Designing a nanobody against YlxQ

The target was the putative ribosomal protein YlxQ from Bacillota.

Target sequence: MIGLAIKAGAAATGTAGCITKIKNNRIMLVFMADDCSKNTREKILSAVKNKNIEISEMFSKEQLGSIIGKEEISVIGISDKNFAKGISDKITEEN

Starting nanobody, numbered sequentially along the chain: DVQLQASGGGSVQAGGSLRLSCVASQNIRLMLYVGWYRQVPGSQRERVALIVIQNLRYAGSVEGRFTISRDNAKNSIYLQMNNLKPEDSAVYYCRARSRRDYWGQGTQVTVSS

Predicted starting complex, target first:
Amino acid sequence: MIGLAIKAGAAATGTAGCITKIKNNRIMLVFMADDCSKNTREKILSAVKNKNIEISEMFSKEQLGSIIGKEEISVIGISDKNFAKGISDKITEEN
Amino acid sequence: DVQLQASGGGSVQAGGSLRLSCVASQNIRLMLYVGWYRQVPGSQRERVALIVIQNLRYAGSVEGRFTISRDNAKNSIYLQMNNLKPEDSAVYYCRARSRRDYWGQGTQVTVSS
């Protein structure tokens, strides 16, 4: 589901790209790697502060990277409500 | 490591209400999946109510009577239980999940006729 959002242009990847879209109210859901740097973590948490954006540490950098064909990445943001809903449904089904 | 502490259980007559609370030792906002489960002795633990991302889900037997909520500022998950029935009697467990799965120790709810 996350890979499909990226192919559809409904996702942002990387810390700077995600922060820009978070500030422009373009992100509905953030995946922040649980092993990202303290600096990255602080930047993302600051950017989502007082915003209605869901944030998750469900994945490692390596897991997020594999979704986009990279070795690792610290942040992926979902910019479409329908993809965010689909991801929620998948998490619910797998639990 | 995250610790979950459930409270708010007790004894109530049928038709009554209880509000369960679950306090997390760390940031609950980072937990995509939070929920309440219940178990009667000799049965499997069953899913009662969930919040996954922004989506709420309820077991059919409690829909319309129970409301799950979360307060990220207080690191808390709640279950408001209205119009309680004897079949709602169980130990209620809160759950929060990220890459690791965390469970509260349970709180007993007893509903008498």
């Amino acid at each position: 589901m996350i890979g499909l959002a990226i192919k559809a242009g409904a996702a942002a990847t990387g810390t700077a790209g995600c922060i820009t879209k978070i500030k422009n109210n373009r992100i509905m859901l953030v995946f922040m790697a649980d092993d990202c740097s303290k600096n990255t973590r602080e930047k993302i948490l600051s950017a989502v502060k007082n915003k209605n954006i869901e944030i998750s540490e469900m994945f490692s950098k390596e897991q997020l990277g594999s979704i986009i064909g990279k070795e690792e990445i610290s942040v992926i943001g979902i910019s479409d409500k329908n993809f965010a809903k689909g991801i929620s449904d998948k998490i619910t089904e797998e639990n | 490591d995250v610790q979950l502490q459930a409270s708010g259980g007790g004894s109530v007559q049928a038709g009554g209400s209880l509000r369960l609370s679950c306090v997390a030792s760390q940031n609950i906002r980072l937990m995509l999946y939070v929920g309440w489960y219940r178990q009667v002795p000799g049965s499997q633990r069953e899913r009662v109510a969930l919040i996954v991302i922004q989506n709420l889900r309820y077991a059919g037997s409690v829909e319309g009577r129970f409301t799950i909520s979360r307060d990220n500022a207080k690191n808390s998950i709640y279950l408001q239980m209205n119009n309680l029935k004897p079949e709602d009697s169980a130990v209620y467990y809160c759950r929060a999940r990220s890459r690791r799965d965390y469970w509260g120790q349970g709180t007993q709810v007893t509903v008498s006729s």

All structures and binding changes described here were predicted by computer, and none was measured in the lab.

Round 1. R29V, in the nanobody's CDR1, reduced predicted binding. Neither the starting design nor this variant could be placed on the target with confidence, so there were no reliable contacts to explain the loss. The starting sequence remained the baseline.

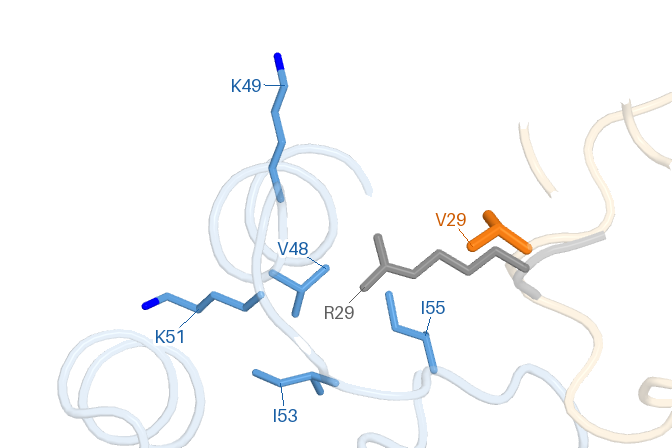
R29V near target V48, K51 and I55, with the old side chain in gray, the new one in orange and the target's residues in blue. Each close-up shows one of several predicted models, with close polar atoms joined by dashes; the text goes by what most predictions agree on, which may be fewer bonds.

Round 2. Y33L, also in CDR1, improved predicted binding and became the baseline. The model now settled on a binding position, with the new leucine resting against N95 at the target's C-terminus. A smaller, nonpolar side chain may have fitted where the tyrosine ring could not, though there was no trustworthy earlier structure to compare.

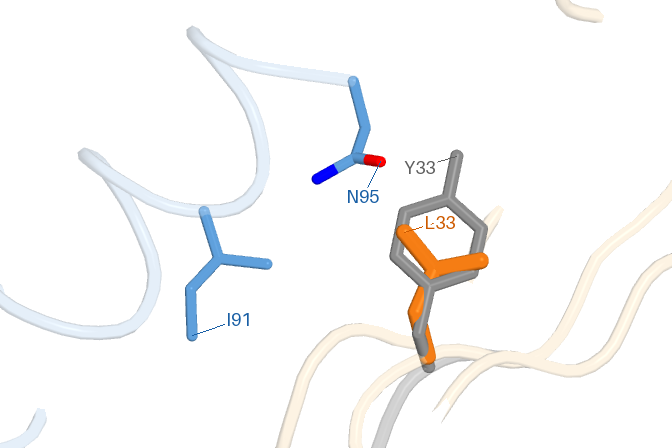
Y33L with target I91 and N95.

Round 3. With L30F in CDR1, predicted binding was essentially unchanged. The leucine had packed against target I55 and E57 and shared a backbone hydrogen bond with E57. Phenylalanine preserved all this and also reached target L45, while the nanobody's R29 lost its packing on target I55. The two changes may have cancelled out, and leucine stayed.

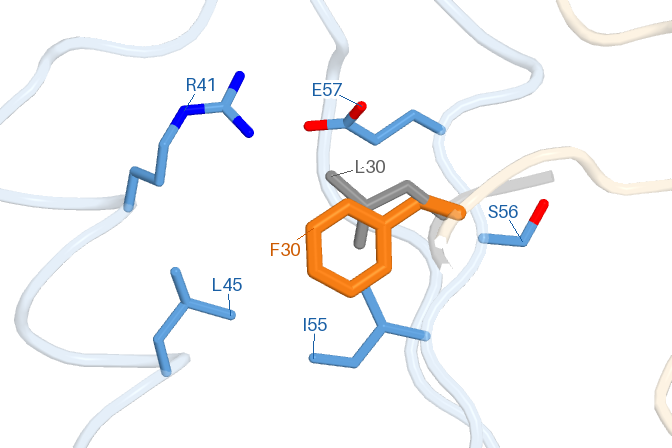
L30F with target L45, I55 and E57.

Round 4. V52F, in CDR2, caused a large predicted loss. The valine had sat against S88 and I91 on a target helix, with its backbone hydrogen-bonded to S88. With phenylalanine, the model no longer found a convincing complex. A site that suited a short, branched side chain probably had too little room for a ring.

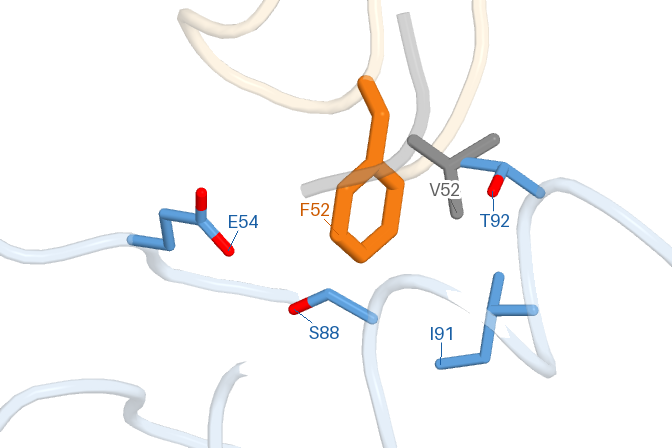
V52F with target S88, I91 and T92.

Round 5. I53P, the next position in CDR2, gave a predicted gain and was carried forward. Isoleucine had touched target L29, E54 and S88. Proline kept L29, reached I91 and made a backbone hydrogen bond to S88, a residue with which the nanobody's V52 lost both its bond and its packing. The nanobody's Q54 exchanged packing on target E54 for a backbone hydrogen bond to it, and met target A84. Proline restricts the backbone, so it may have held the loop in a shape that suited this surface.

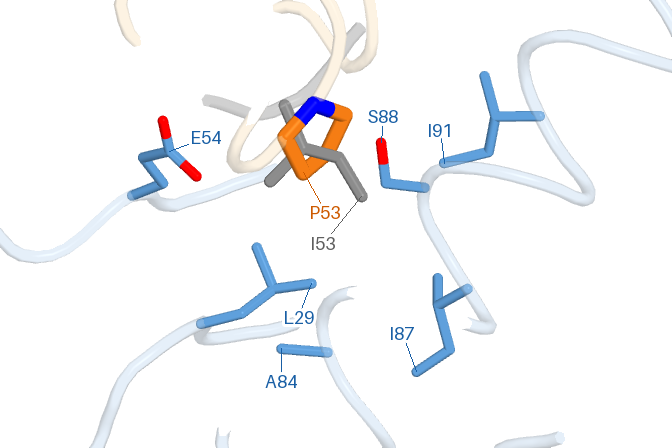
I53P with target L29, E54, S88 and I91.

Round 6. L30F was tried again, now alongside P53, and this time predicted binding was sharply reduced. Leucine still held target I55 and E57 in the baseline, but the variant had no dependable placement. The contacts did not explain the difference from round 3. Evidently, a substitution tolerated in one background can be costly in another that differs by a single residue.

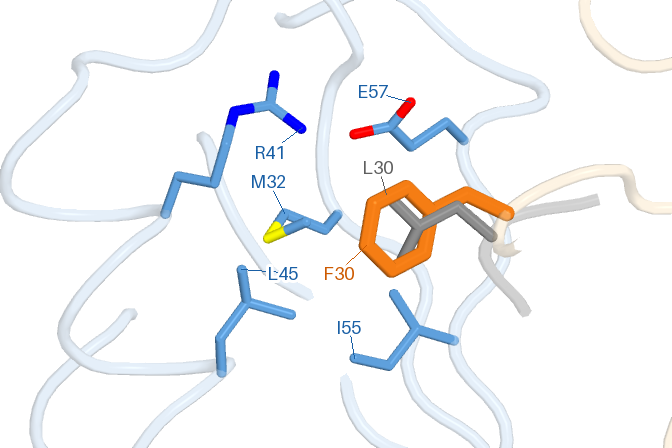
L30F with target R41, L45, I55 and E57.

Round 7. N55Y, in CDR2, improved predicted binding and joined Y33L/I53P in the baseline. Asparagine had only grazed target S88. Tyrosine lay against S88 and D89, hydrogen-bonded to their backbone, and also bonded to the side chains of D89 and T92. A broad ring with a polar tip seemed well matched to this polar stretch of helix. Nearby, the nanobody's L50 reached target T92, P53 reached target E54, and Q54 took over the backbone bond to S88 from P53. These changes apparently outweighed the loss of hydrogen bonds from the nanobody's Q54 to target E54 and from its R29 to target V48.

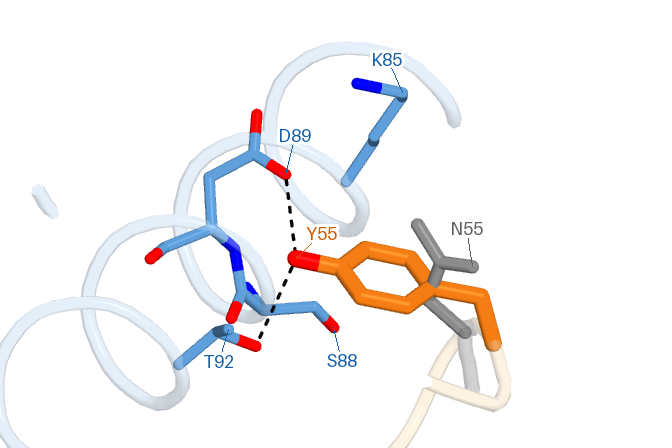
N55Y with target S88, D89 and T92.

Round 8. S98G, in CDR3, brought a predicted loss. Serine had only brushed target E57 and M58, and glycine kept just the faint contact with M58. Elsewhere, the nanobody's L32 came off target S56 and its R99 came off target F59. The more flexible glycine may have loosened the loop, costing its neighbors their packing.

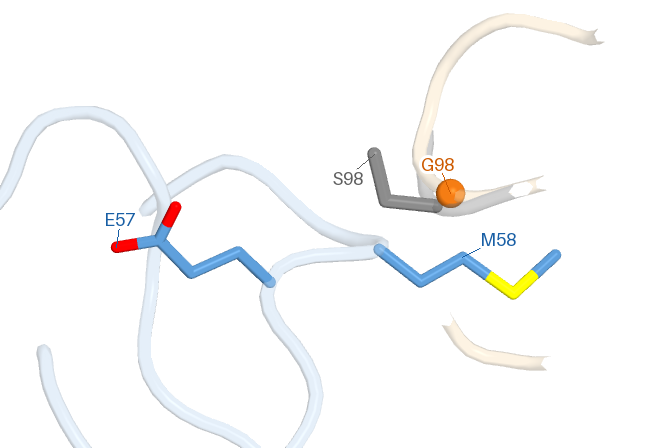
S98G with target E57 and M58.

Round 9. R29V, repeated in CDR1 of the current baseline, again reduced predicted binding. Arginine had lain at the fringe of target V48 and I55, and valine stayed just in reach of I55. The nanobody's P53 and Q54 gained hydrogen bonds, but its L32, L50 and P53 lost packing on target S56, T92 and E54, respectively. The weak contacts at position 29 did little to explain such distant shifts.

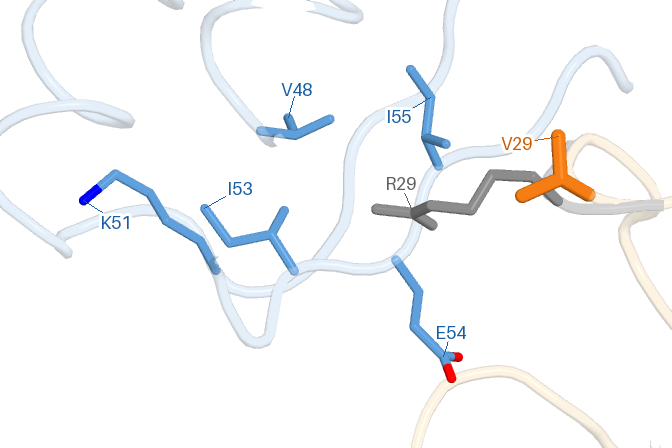
R29V with target V48 and I55.

Round 10. P53I restored the original CDR2 residue, and predicted binding was reduced. Isoleucine kept proline's contacts with target L29, E54 and I91 and added I87 and S88, with further gains at neighboring positions. However, the nanobody's Q54 lost its packing on target A84 and its backbone bond to S88, and L50 left target T92. Together with round 5, this suggested that the shape of the loop mattered more than how much surface residue 53 touched.

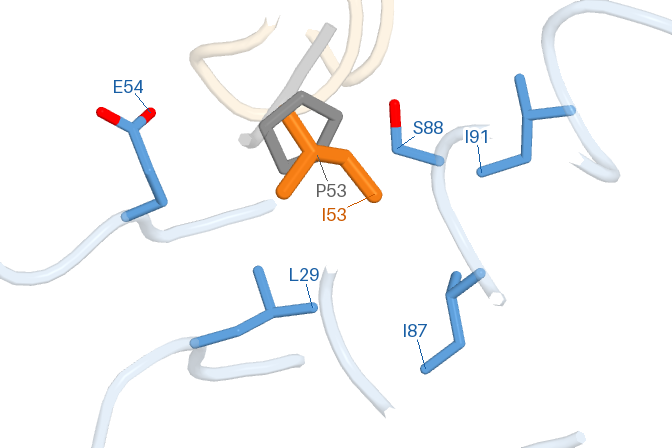
P53I with target L29, E54, I87, S88 and I91.

Round 11. Y55R, in CDR2, produced a large predicted loss. Arginine formed a salt bridge with target D89 and leaned on K85, but gave up tyrosine's packing and hydrogen bonds along S88, D89 and T92. The neighboring contacts gained in round 7 disappeared too. An exposed charge pair competes with water, and this one was apparently a poor replacement for a ring lying along the helix.

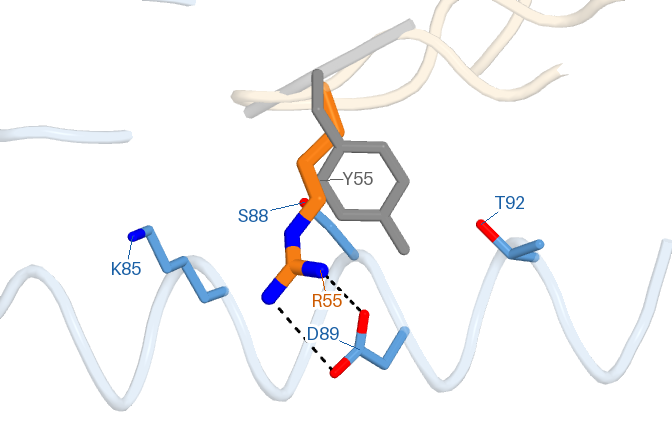
Y55R with target K85, S88, D89 and T92.

Round 12. After V52Q, in CDR2, predicted binding fell steeply. Valine had been tucked against target S88 and I91, whereas the glutamine variant could not be positioned reliably. Both a larger polar residue and, in round 4, a larger nonpolar one had now fared badly, which pointed to limited space at this site.

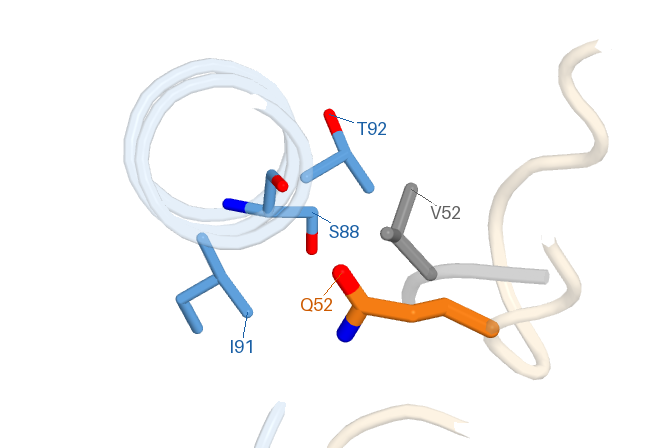
V52Q with target S88, I91 and T92.

Round 13. R97W, in CDR3, greatly reduced predicted binding. Arginine had hydrogen-bonded to target N95, and with tryptophan the model lost confidence in the complex. A long, flexible, positive side chain plausibly suited the target's polar chain end better than a rigid, bulky ring, although lost bonding and crowding could not be told apart.

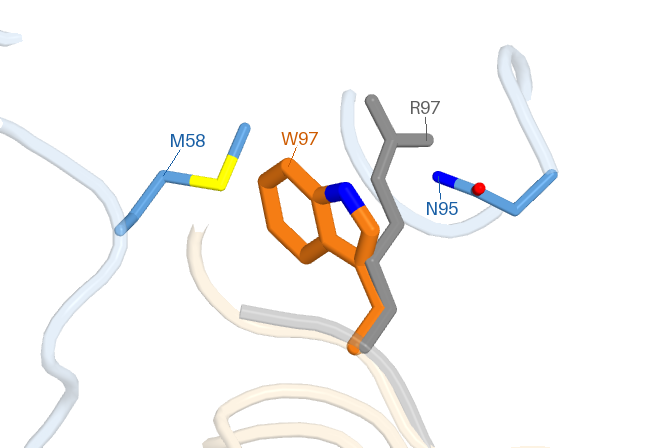
R97W, with the variant laid onto the baseline's pose, beside target M58 and N95.

Round 14. L32N, in CDR1, led to a predicted loss. Leucine had packed against target S56, M58 and I91, and asparagine kept the latter two but no longer reached S56. Methionine and isoleucine side chains offer an amide little to bond with, so the cost probably came from placing a polar group on a greasy patch.

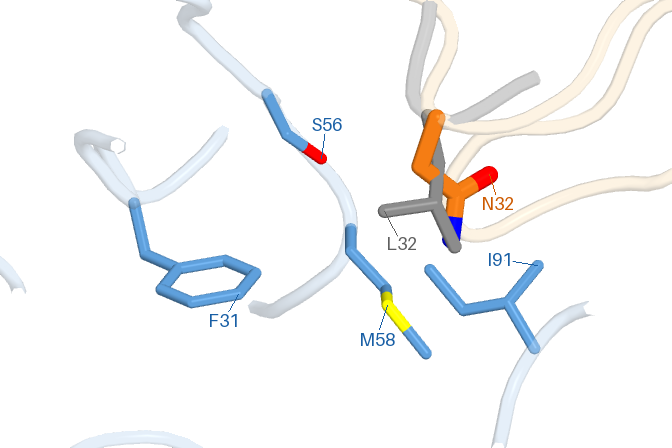
L32N with target S56, M58 and I91.

Round 15. L30Y, in CDR1, reduced predicted binding. Like phenylalanine in round 3, tyrosine retained leucine's contacts with target I55 and E57, including the backbone bond, and extended to L45. Meanwhile, the nanobody's L32 lost target S56 and its P53 lost target E54. Accommodating a ring here may have disturbed the fit elsewhere, and reaching L45 had brought no predicted gain with either aromatic residue.

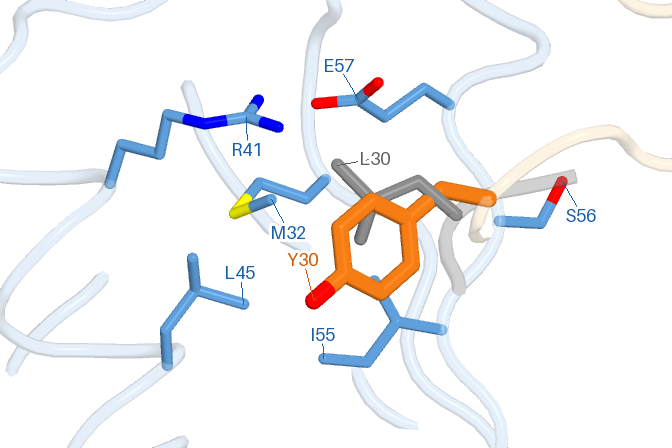
L30Y with target L45, I55 and E57.

Round 16. R99G, in CDR3, resulted in a large predicted loss. Arginine had formed a salt bridge with target D34, packed along M58, F59 and S60, and shared a backbone hydrogen bond with E57. Glycine merely skimmed E57 and M58. Even the backbone bond was gone, suggesting that the arginine side chain had helped hold the main chain against the target.

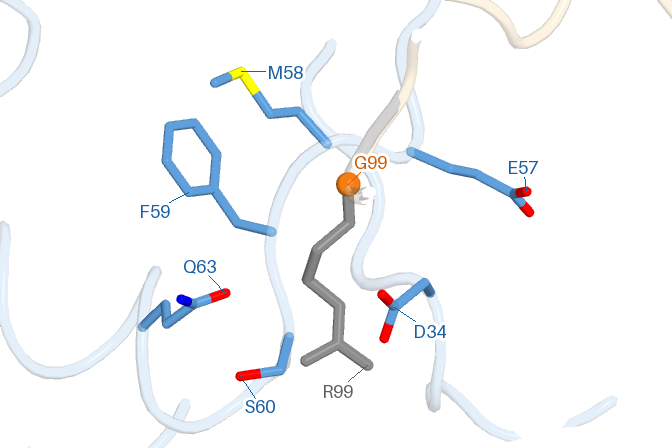
R99G with target D34, E57, M58, F59 and S60.

Round 17. With L30P, in CDR1, predicted binding was strongly reduced. Proline still touched target E57 but lost leucine's backbone bond to it and the packing on I55. The nanobody's L32 also left target S56, and a new bond from its Q54 to the backbone of target M28 did not compensate. Proline has no backbone NH to donate, a likely handicap at a position that bonded through its main chain.

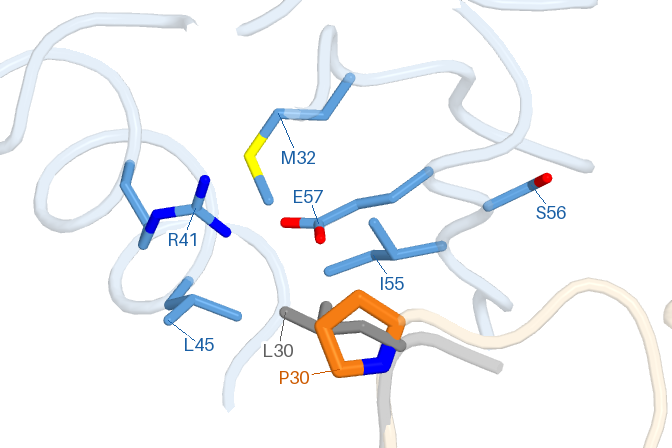
L30P with target I55, S56 and E57.

Round 18. L50P, at the start of CDR2, caused a severe predicted loss. Leucine had rested on target T92, and the proline variant had no credible binding position. That contact seemed too modest to account for the whole effect. Proline may instead have distorted the strand leading into the loop.

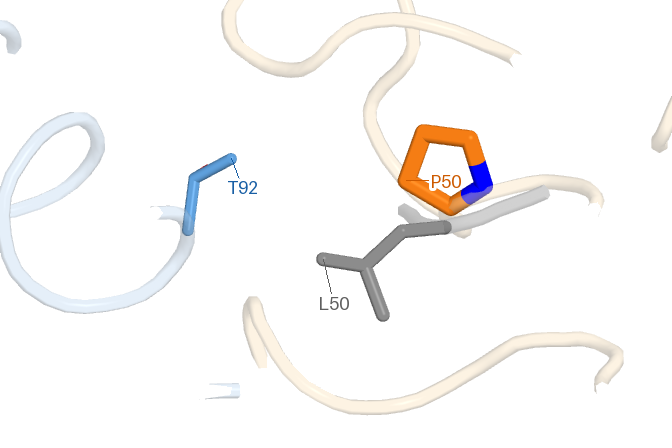
L50P, with the variant laid onto the baseline's pose, beside target T92.

Round 19. R99Q, in CDR3, reduced predicted binding, though less than glycine had. Glutamine made only glancing contact with target D34, M58 and Q63, losing arginine's salt bridge, backbone bond and close packing. The nanobody's L32 also slipped off target S56. Shorter and uncharged, glutamine probably could not supply the reach and positive tip that this site favored.

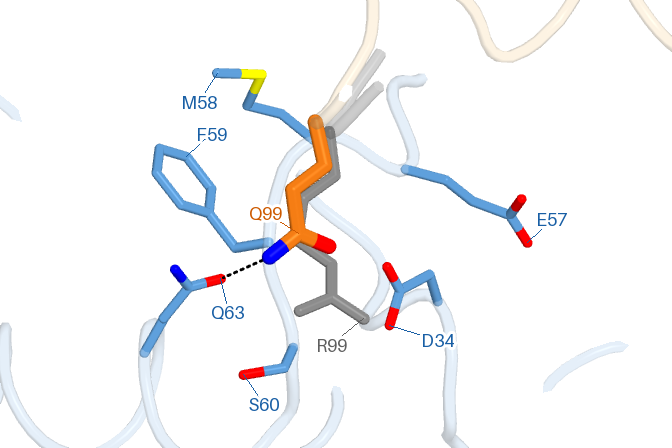
R99Q with target D34, M58, F59, S60 and Q63.

The best design was the baseline from round 7, carrying Y33L/I53P/N55Y. Its predicted binding was far better than that of the start, although confidence in the modelled interface was only moderate.

Final sequence: DVQLQASGGGSVQAGGSLRLSCVASQNIRLMLLVGWYRQVPGSQRERVALIVPQYLRYAGSVEGRFTISRDNAKNSIYLQMNNLKPEDSAVYYCRARSRRDYWGQGTQVTVSS

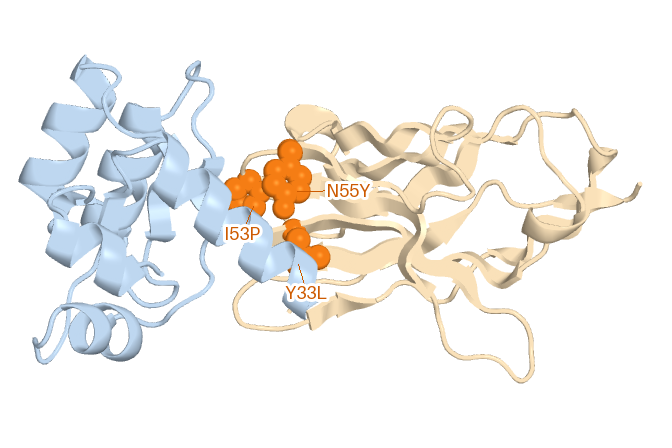
The final complex, with the target in pale blue, the nanobody in pale orange and the side chains that differ from the start as orange spheres.

The predictions favor a binder that grips two parts of YlxQ. Along the target's strand and loop from I55 to S60, they favor leucine at nanobody position 30, with its backbone free to bond to E57, and leucine at 32 to cover M58 and nearby I91. Position 99 does best as arginine, which lies along the target loop and pairs with D34.

On the target's C-terminal helix, the predictions favor leucine at nanobody position 33 against I91 and N95, leucine at 50 against T92, and a compact valine at 52 against S88 and I91. Proline at 53 appears to shape CDR2, tyrosine at 55 supplies both packing and hydrogen bonds, and arginine at 97 bonds to target N95. The model also shows the nanobody's Q54 on the helix, its Y37, R47 and R95 bonding to target T92 or N95, and its R70 pairing with target E54, but none of these was tested by substitution.

The changes to avoid in the nanobody, by these predictions, are extra bulk at 52, rings at 30 or 97, proline at 30 or 50, a polar residue at 32, arginine at 55, and shorter, uncharged residues at 99. R29 and S98 are also better kept, despite their slight contact with the target. New contacts at a substituted position tended to pay off only when the surrounding packing held as well.